# Side-chain replacements in a minibinder against an ACT domain-containing protein

The target was an ACT domain-containing protein from Phycisphaerales.

Target sequence: MSQLVITAVGSDRPGLVDAFTGFLHDAGANIADSRMINLRGQFAILILVEADSDDVIRRIANEAVDAGNEVGLEVRIAGDKSIETRMQGQPYRVKVFAMDQPGIVHRVTHLLHQLKVNIEELATNLSAGSYSGTPLFTMNMLITIPRDVPVKQLKLELETLCDELNCDVDVDPATA

Starting minibinder: DRRDIYIVEATIRDEDTGESVDLTFRFDSEADAQLMLAMLVELREQFQEAAPDANFSLEARIRRQ

Co-folded model of the target and the binder:
Amino acid sequence: MSQLVITAVGSDRPGLVDAFTGFLHDAGANIADSRMINLRGQFAILILVEADSDDVIRRIANEAVDAGNEVGLEVRIAGDKSIETRMQGQPYRVKVFAMDQPGIVHRVTHLLHQLKVNIEELATNLSAGSYSGTPLFTMNMLITIPRDVPVKQLKLELETLCDELNCDVDVDPATA
Amino acid sequence: DRRDIYIVEATIRDEDTGESVDLTFRFDSEADAQLMLAMLVELREQFQEAAPDANFSLEARIRRQ
């Protein structure tokens, strides 16, 4: 049983769900869970999709963005990526500070995912900044670094990414 | 019969209005919980892109039950 998680965001609700879920059913998938969300006039749906066949999952991954666009939904998809749970790791706290926040949360969490690092907690905050008028963005994460991932390497990769994004990052051991 | 259950708890908040949505999901694997957390990050980004003048925040955690 293979899984996908799908997010879809748009401004029109009633017919959109039926049309998009129709596509998923026609592709041969089962909708295992879904949640509809309204926030600031934006409609969103989170969908957990299951299928018995990798062919069905691949079809959905290849076609769902276009299927969503046809009905006015901006769709994003992530597939099942196995994270080994046999190895325990050490907890670390990652703090990111920036005056500008486009893409920081996505880029940092994506890097951690690529490195097979689990995220246990994540919180973002945007506060009134200095007189310059630029708000201060912060992101605070509790992560578990597997034993076979060198902490110095992880820290270097985070620092390199944050230099590209013009943000600061602190990586410190977390005390439970 | 006993298996680990992973709970994803999240809040997406419009910091300008205080309006928020609370979400809770249960999974029987940590990999699926991490996948959901990644997609909650994507959802927050989608809200932010759709309303660039807004300030959306995300709080999320994964706990084992």

All structures and outcomes described here were computational predictions, and none was measured experimentally.

## 1. E45->D and L58->R

The starting design was the first template, meaning the best design so far. Its helical E45 lay against target H106, while L58, in the third strand, packed on target L122 and made backbone hydrogen bonds with T124. Modelling E45->D with L58->R indicated greatly impaired binding, and both were discarded. No reliable pose emerged, so contacts could not explain the loss. Arginine may have been ill suited to a hydrophobic position beside the paired strands.

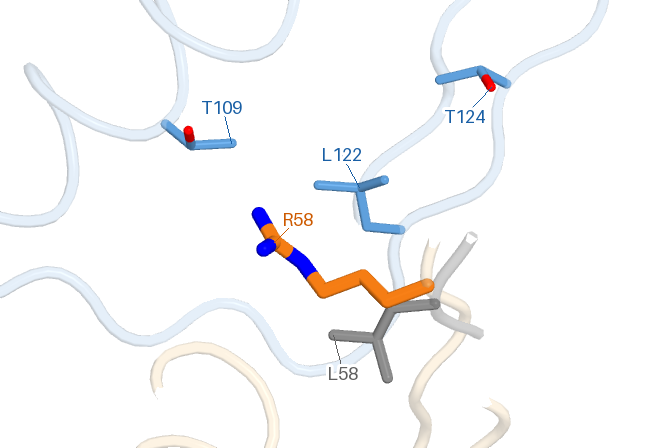
L58->R near target T109, L122 and T124, with the old side chain gray, the new one orange and target residues blue. The close-ups each come from a single predicted structure, whose polar contacts are dashed; the description keeps to bonds found in a majority of the models.

## 2. E42->D

E42, in the binder's helix, formed a salt bridge with target R76 and a hydrogen bond with H106. After E42->D, predicted engagement was comparable to that of the template, which was retained. The shorter aspartate kept only the bond to H106, suggesting that the salt bridge was dispensable.

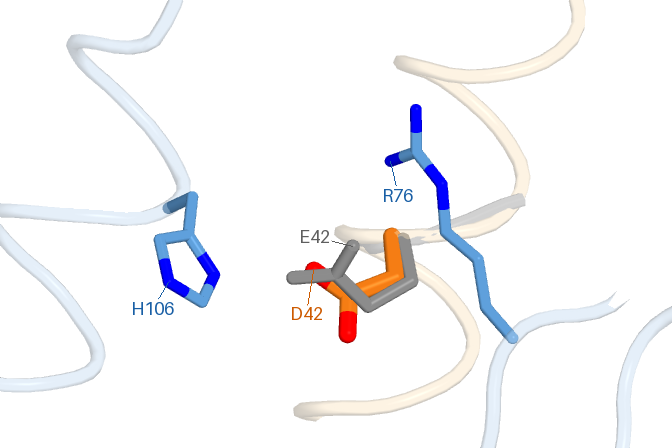
E42->D with target R76 and H106.

## 3. Q34->E

The binder's helical Q34 rested on target I83, N118 and I119 and hydrogen-bonded to the I119 backbone. With Q34->E, the complex was expected to be less stable, and the replacement was rejected. Glutamate preserved these contacts and added a hydrogen bond to target H113, so contacts alone did not account for the decline. Partly burying a charge may have cost more than the new bond returned.

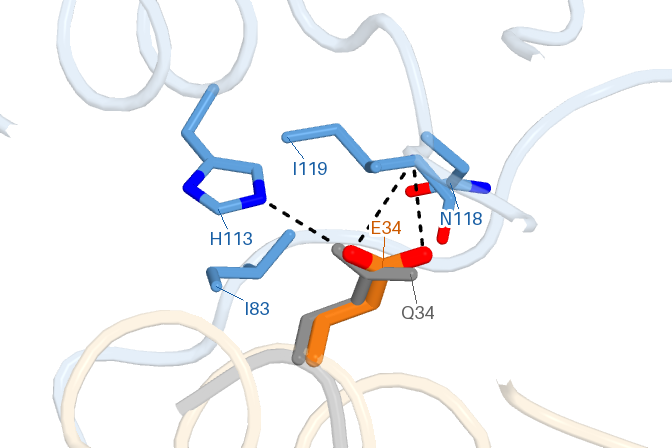
Q34->E among target I83, H113, N118 and I119.

## 4. E42->A and E45->R

Both binder glutamates touched target H106, and E42 also paired with R76. With E42->A and E45->R in place, the binder was predicted to bind far worse, and neither was kept. A42 made no lasting contact, while R45 hydrogen-bonded to H106 but approached the positive R76. Exchanging attraction for repulsion was a plausible cause, although the replacements were not tested separately.

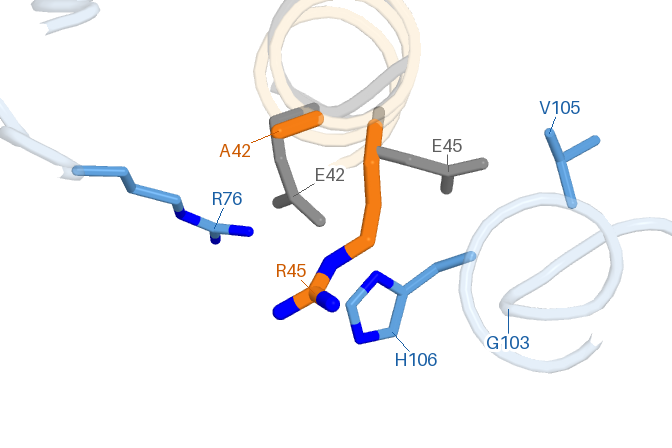
E42->A and E45->R near target R76, V105 and H106.

## 5. Q34->M, E45->I and F47->V

Along the binder's helix, Q34 bonded to the target I119 backbone, E45 touched H106, and F47 covered I37, L39, Q42 and A44. Under Q34->M, E45->I and F47->V, computed binding deteriorated sharply, leaving the template unchanged. M34 lost the hydrogen bond and shifted to target R86, I45 only grazed the surface, and V47 reached just V9 and L39. Lost polar anchoring and reduced packing could both have contributed.

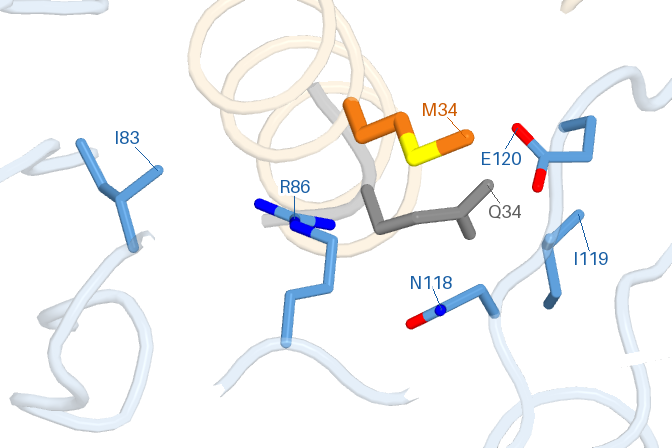
Q34->M near target I83, R86, N118 and I119.

## 6. A54->E

A54, in a binder loop, lay against target R40. A54->E left predicted binding about as strong as before and was not adopted. E54 formed a salt bridge with R40, but binder D16 lost its own, so one acidic partner apparently just displaced another.

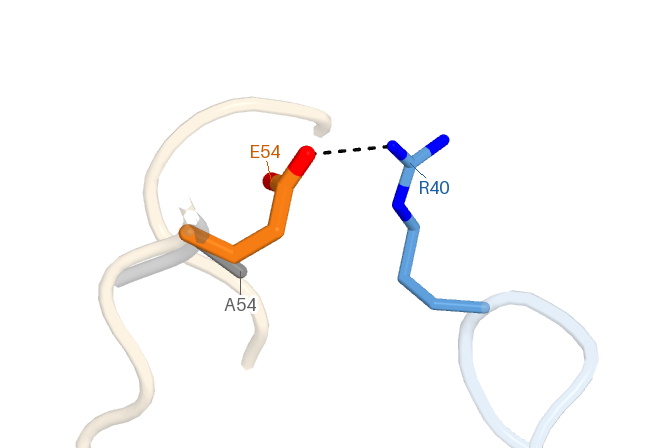
A54->E beside target R40.

## 7. A31->G and M39->A

In the binder's helix, A31 skimmed target K81, S82 and I83, while M39 spread across V5 to T7 and R76 to A78. The model returned improved binding for A31->G with M39->A, and this design became the template. G31 made a backbone-to-backbone hydrogen bond with target I83, whereas A39 touched only V5. Smaller side chains may have let the helix settle more closely, though neither could be credited alone.

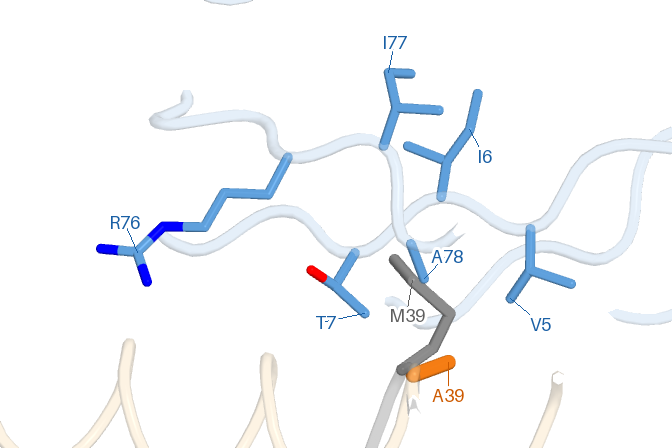
M39->A facing target V5, T7, R76 and A78.

## 8. E30->N

The binder's helical E30 hydrogen-bonded to target N118 but sat near the similarly charged E120. E30->N improved predicted engagement and was carried forward. Asparagine bonded to both T85 and N118 of the target and packed on M87. A neutral amide probably relieved the repulsion while still serving these polar neighbours.

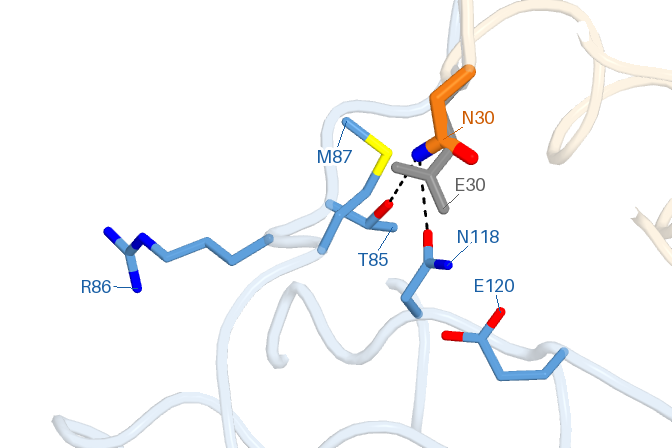
E30->N with target T85, M87, N118 and E120.

## 9. N30->D

The binder's new N30 bridged target T85 and N118 and touched M87. A complex carrying N30->D was predicted to be less stable, so asparagine stayed. Aspartate kept the bond to N118 but lost the T85 bond and the M87 contact. Because the two side chains are nearly identical in shape, the result pointed to charge and hydrogen-bond donation, rather than length alone, as the basis of the preference.

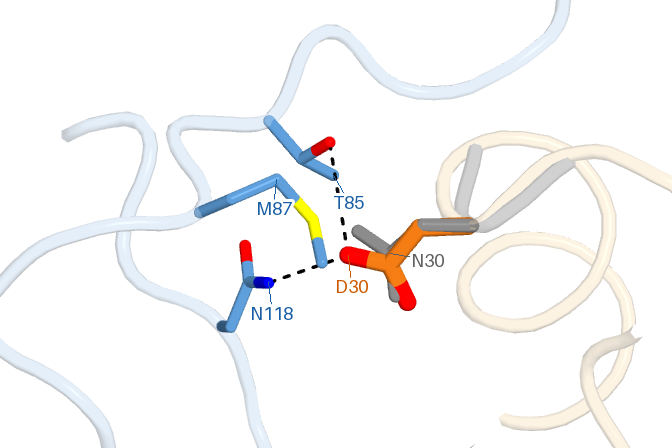
N30->D with target T85, M87 and N118.

## 10. R44->Y, F47->L and E59->K

In the binder's helix, R44 hydrogen-bonded to target Q101, and F47 packed on I37, L39, Q42 and A44; in the third strand, E59 touched target A123. Bearing R44->Y, F47->L and E59->K, the design was expected to bind better, and it became the template. Y44 packed against and hydrogen-bonded to target T124, L47 rested on V9 and A44, and K59 still touched A123. Tyrosine may have supported the strand edge, and lysine may have suited the nearby target E121, but their shares were unresolved.

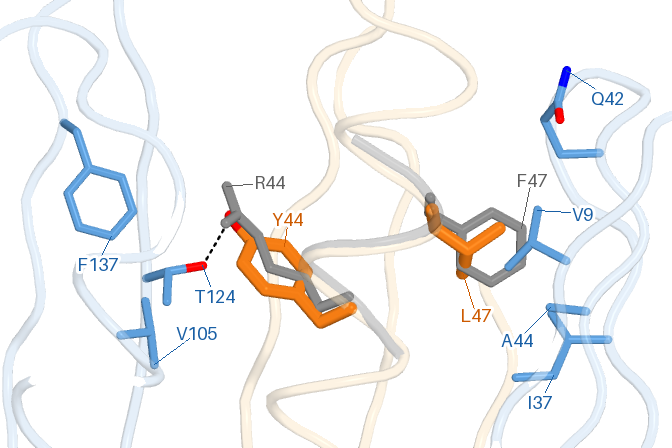
F47->L and R44->Y near target V9, I37, A44 and T124.

## 11. Q46->M, A50->I and A60->K

The binder's helical Q46 hydrogen-bonded to target T7 and the E74 backbone, and A50 touched Q42. In the third strand, A60 paired with the target L122 backbone. With Q46->M, A50->I and A60->K, predicted binding fell far below the template's, and all were dropped. M46 packed broadly but lost its hydrogen bonds, I50 added contact with target V9, and K60 bonded to the I119 and E120 backbones instead of L122. The extra packing apparently could not offset lost polar bonds or altered strand pairing.

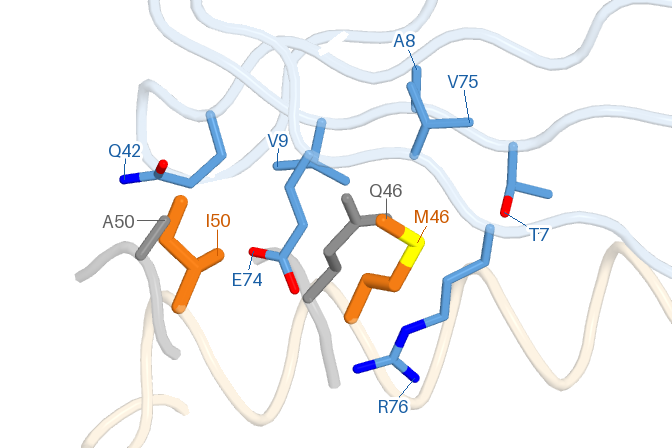
Q46->M and A50->I near target T7, V9, Q42 and E74.

## 12. A39->F and V41->F

On the binder's helix, A39 touched target V5, and V41 met V105 and H106. A39->F with V41->F made the design a weaker predicted binder, and the template stood. F39 extended to target A78 and G79, and F41 to T109, I119 and L122, while binder L35 lost contact with V5 and G79. The rings may have crowded the helix, consistent with trial 7, although either could have been responsible.

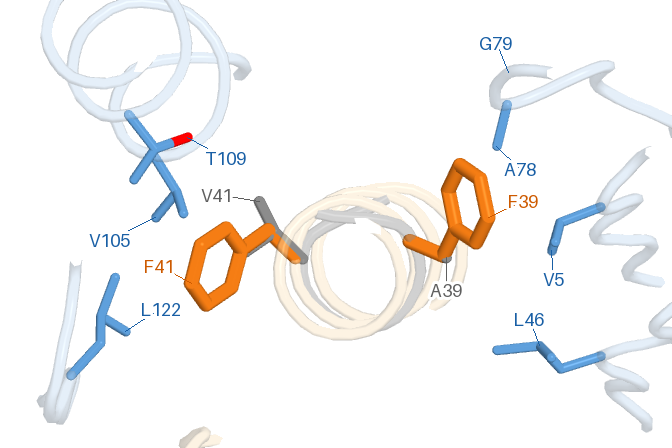
V41->F and A39->F near target V5, A78, V105 and L122.

## 13. L35->R

The binder's helical L35 packed on target V5, G79 and I83. Modelling L35->R showed essentially unaltered binding, and leucine was retained. Arginine preserved the packing, presumably through its aliphatic stem, and hydrogen-bonded to target Q3. Binder D32 lost its bond to Q3, which may have cancelled any benefit.

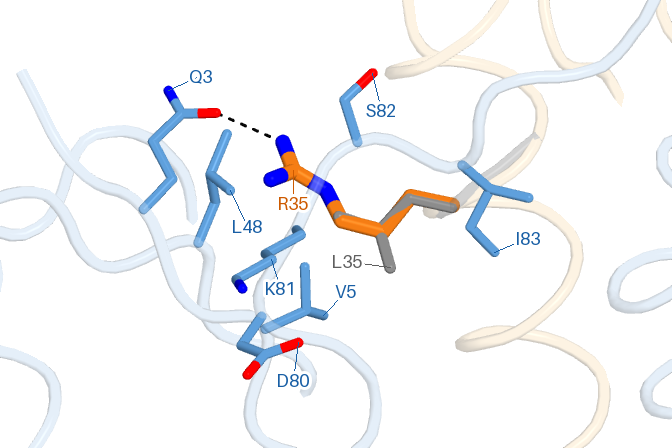
L35->R with target Q3, V5 and I83.

## 14. E45->D

By now, the binder's helical E45 packed on target G103, V105 and H106 and bonded to the backbone of the latter two. The predicted effect of E45->D on engagement was negligible, and it was not adopted. Aspartate merely brushed H106, so those bonds seemed inessential. This implicated L58->R in the loss in trial 1, though the templates differed.

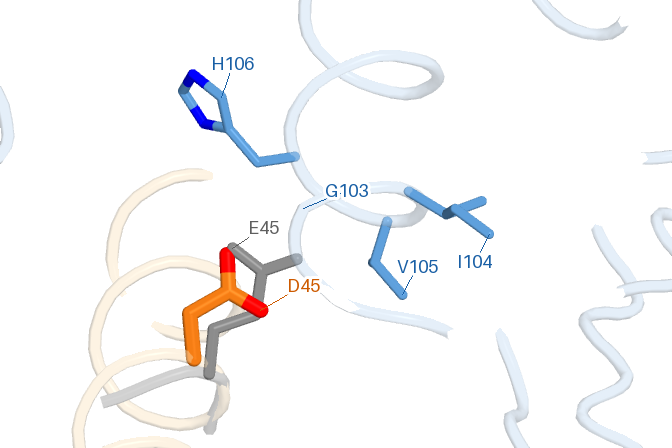
E45->D near target G103, V105 and H106.

## 15. D14->E, F25->W and L35->Q

In the binder's strands, D14 formed a salt bridge with target R40, and F25 lay on R35; the helical L35 touched target V5, G79 and I83. Given D14->E, F25->W and L35->Q, the complex was expected to be about as stable as before, and the template remained. E14 kept the salt bridge, W25 added contacts with target D33 and L46, and Q35 bonded to the G79 and K81 backbones. Binder E19 and V21 lost their packing on target L39, perhaps balancing these gains.

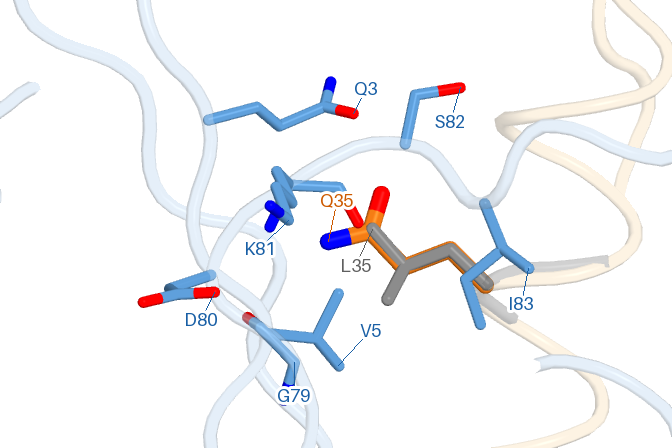
L35->Q near target V5, G79, K81 and I83.

## 16. V21->A and A51->E

V21, in the binder's second strand, packed on target I37 and L39, and the loop residue A51 touched Q42. With V21->A and A51->E, the design was predicted to bind much the same, and neither was kept. A21 retained only I37, while E51 hydrogen-bonded to Q42 and reached R40. Either both effects were small or they offset each other.

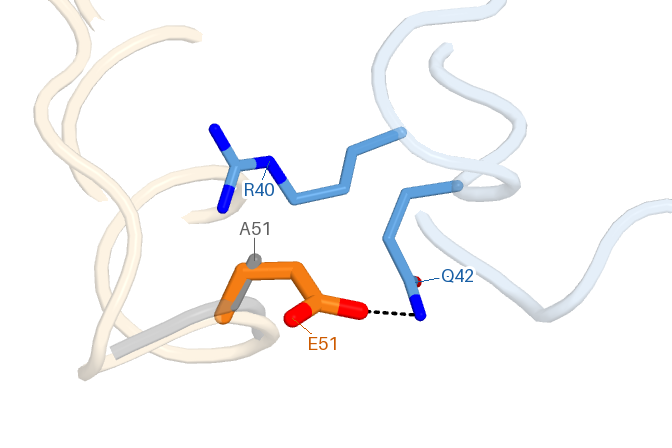
A51->E with target R40 and Q42.

## 17. F27->E

F27, in the binder's second strand, had no persistent target contact. Computed binding held steady after F27->E, and the template was unchanged. Glutamate likewise stayed clear of the target, which probably explained the indifference, though not whether the binder would fold equally well.

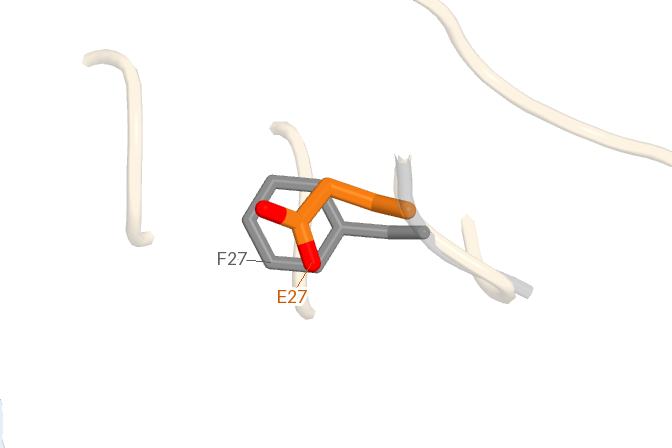
F27->E, with no target residue close enough to be drawn.

## What the predictions favored

The best design came from trial 10 and carried E30->N, A31->G, M39->A, R44->Y, F47->L and E59->K. It was predicted to bind far better than the starting design, with a confidently modelled interface.

Final minibinder: DRRDIYIVEATIRDEDTGESVDLTFRFDSNGDAQLMLAALVELYEQLQEAAPDANFSLKARIRRQ

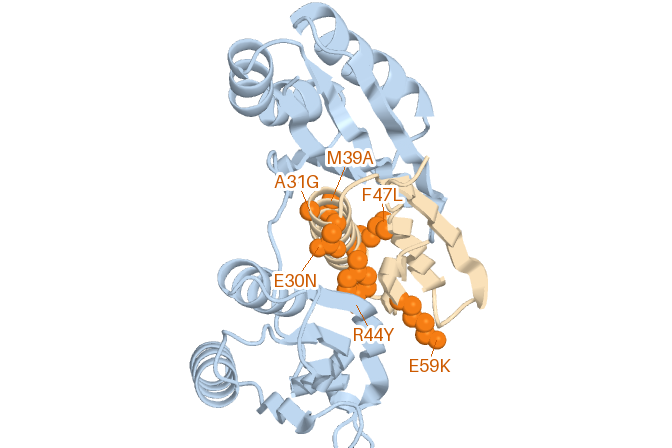
The final complex, with the target pale blue, the binder pale orange and side chains differing from the start as orange spheres.

The modelled interface rested on the binder's helix and on its strand residues 58 to 62, which paired with target E120 to T124. The predictions favored neutral amides at binder positions 30 and 34, near target N118, with the clearest evidence at 30. Small residues at 31 and 39 were favored as a pair, and Y44, L47 and K59 as a group. Less directly, the results supported keeping a modest hydrophobic side chain at 41, glutamine at 46 facing target T7 and E74, and leucine and alanine at 58 and 60.

Binder positions 27, 35 and 54 tolerated the replacements tried, and either acid served at 42 or 45. The predictions argued against acids at 30 and 34 and, from combined replacements only, against aromatic bulk at 39 and 41, arginine at 45 near target R76, and long basic side chains at 58 and 60. Extra contacts around target R40, which already had acidic partners, brought no predicted gain.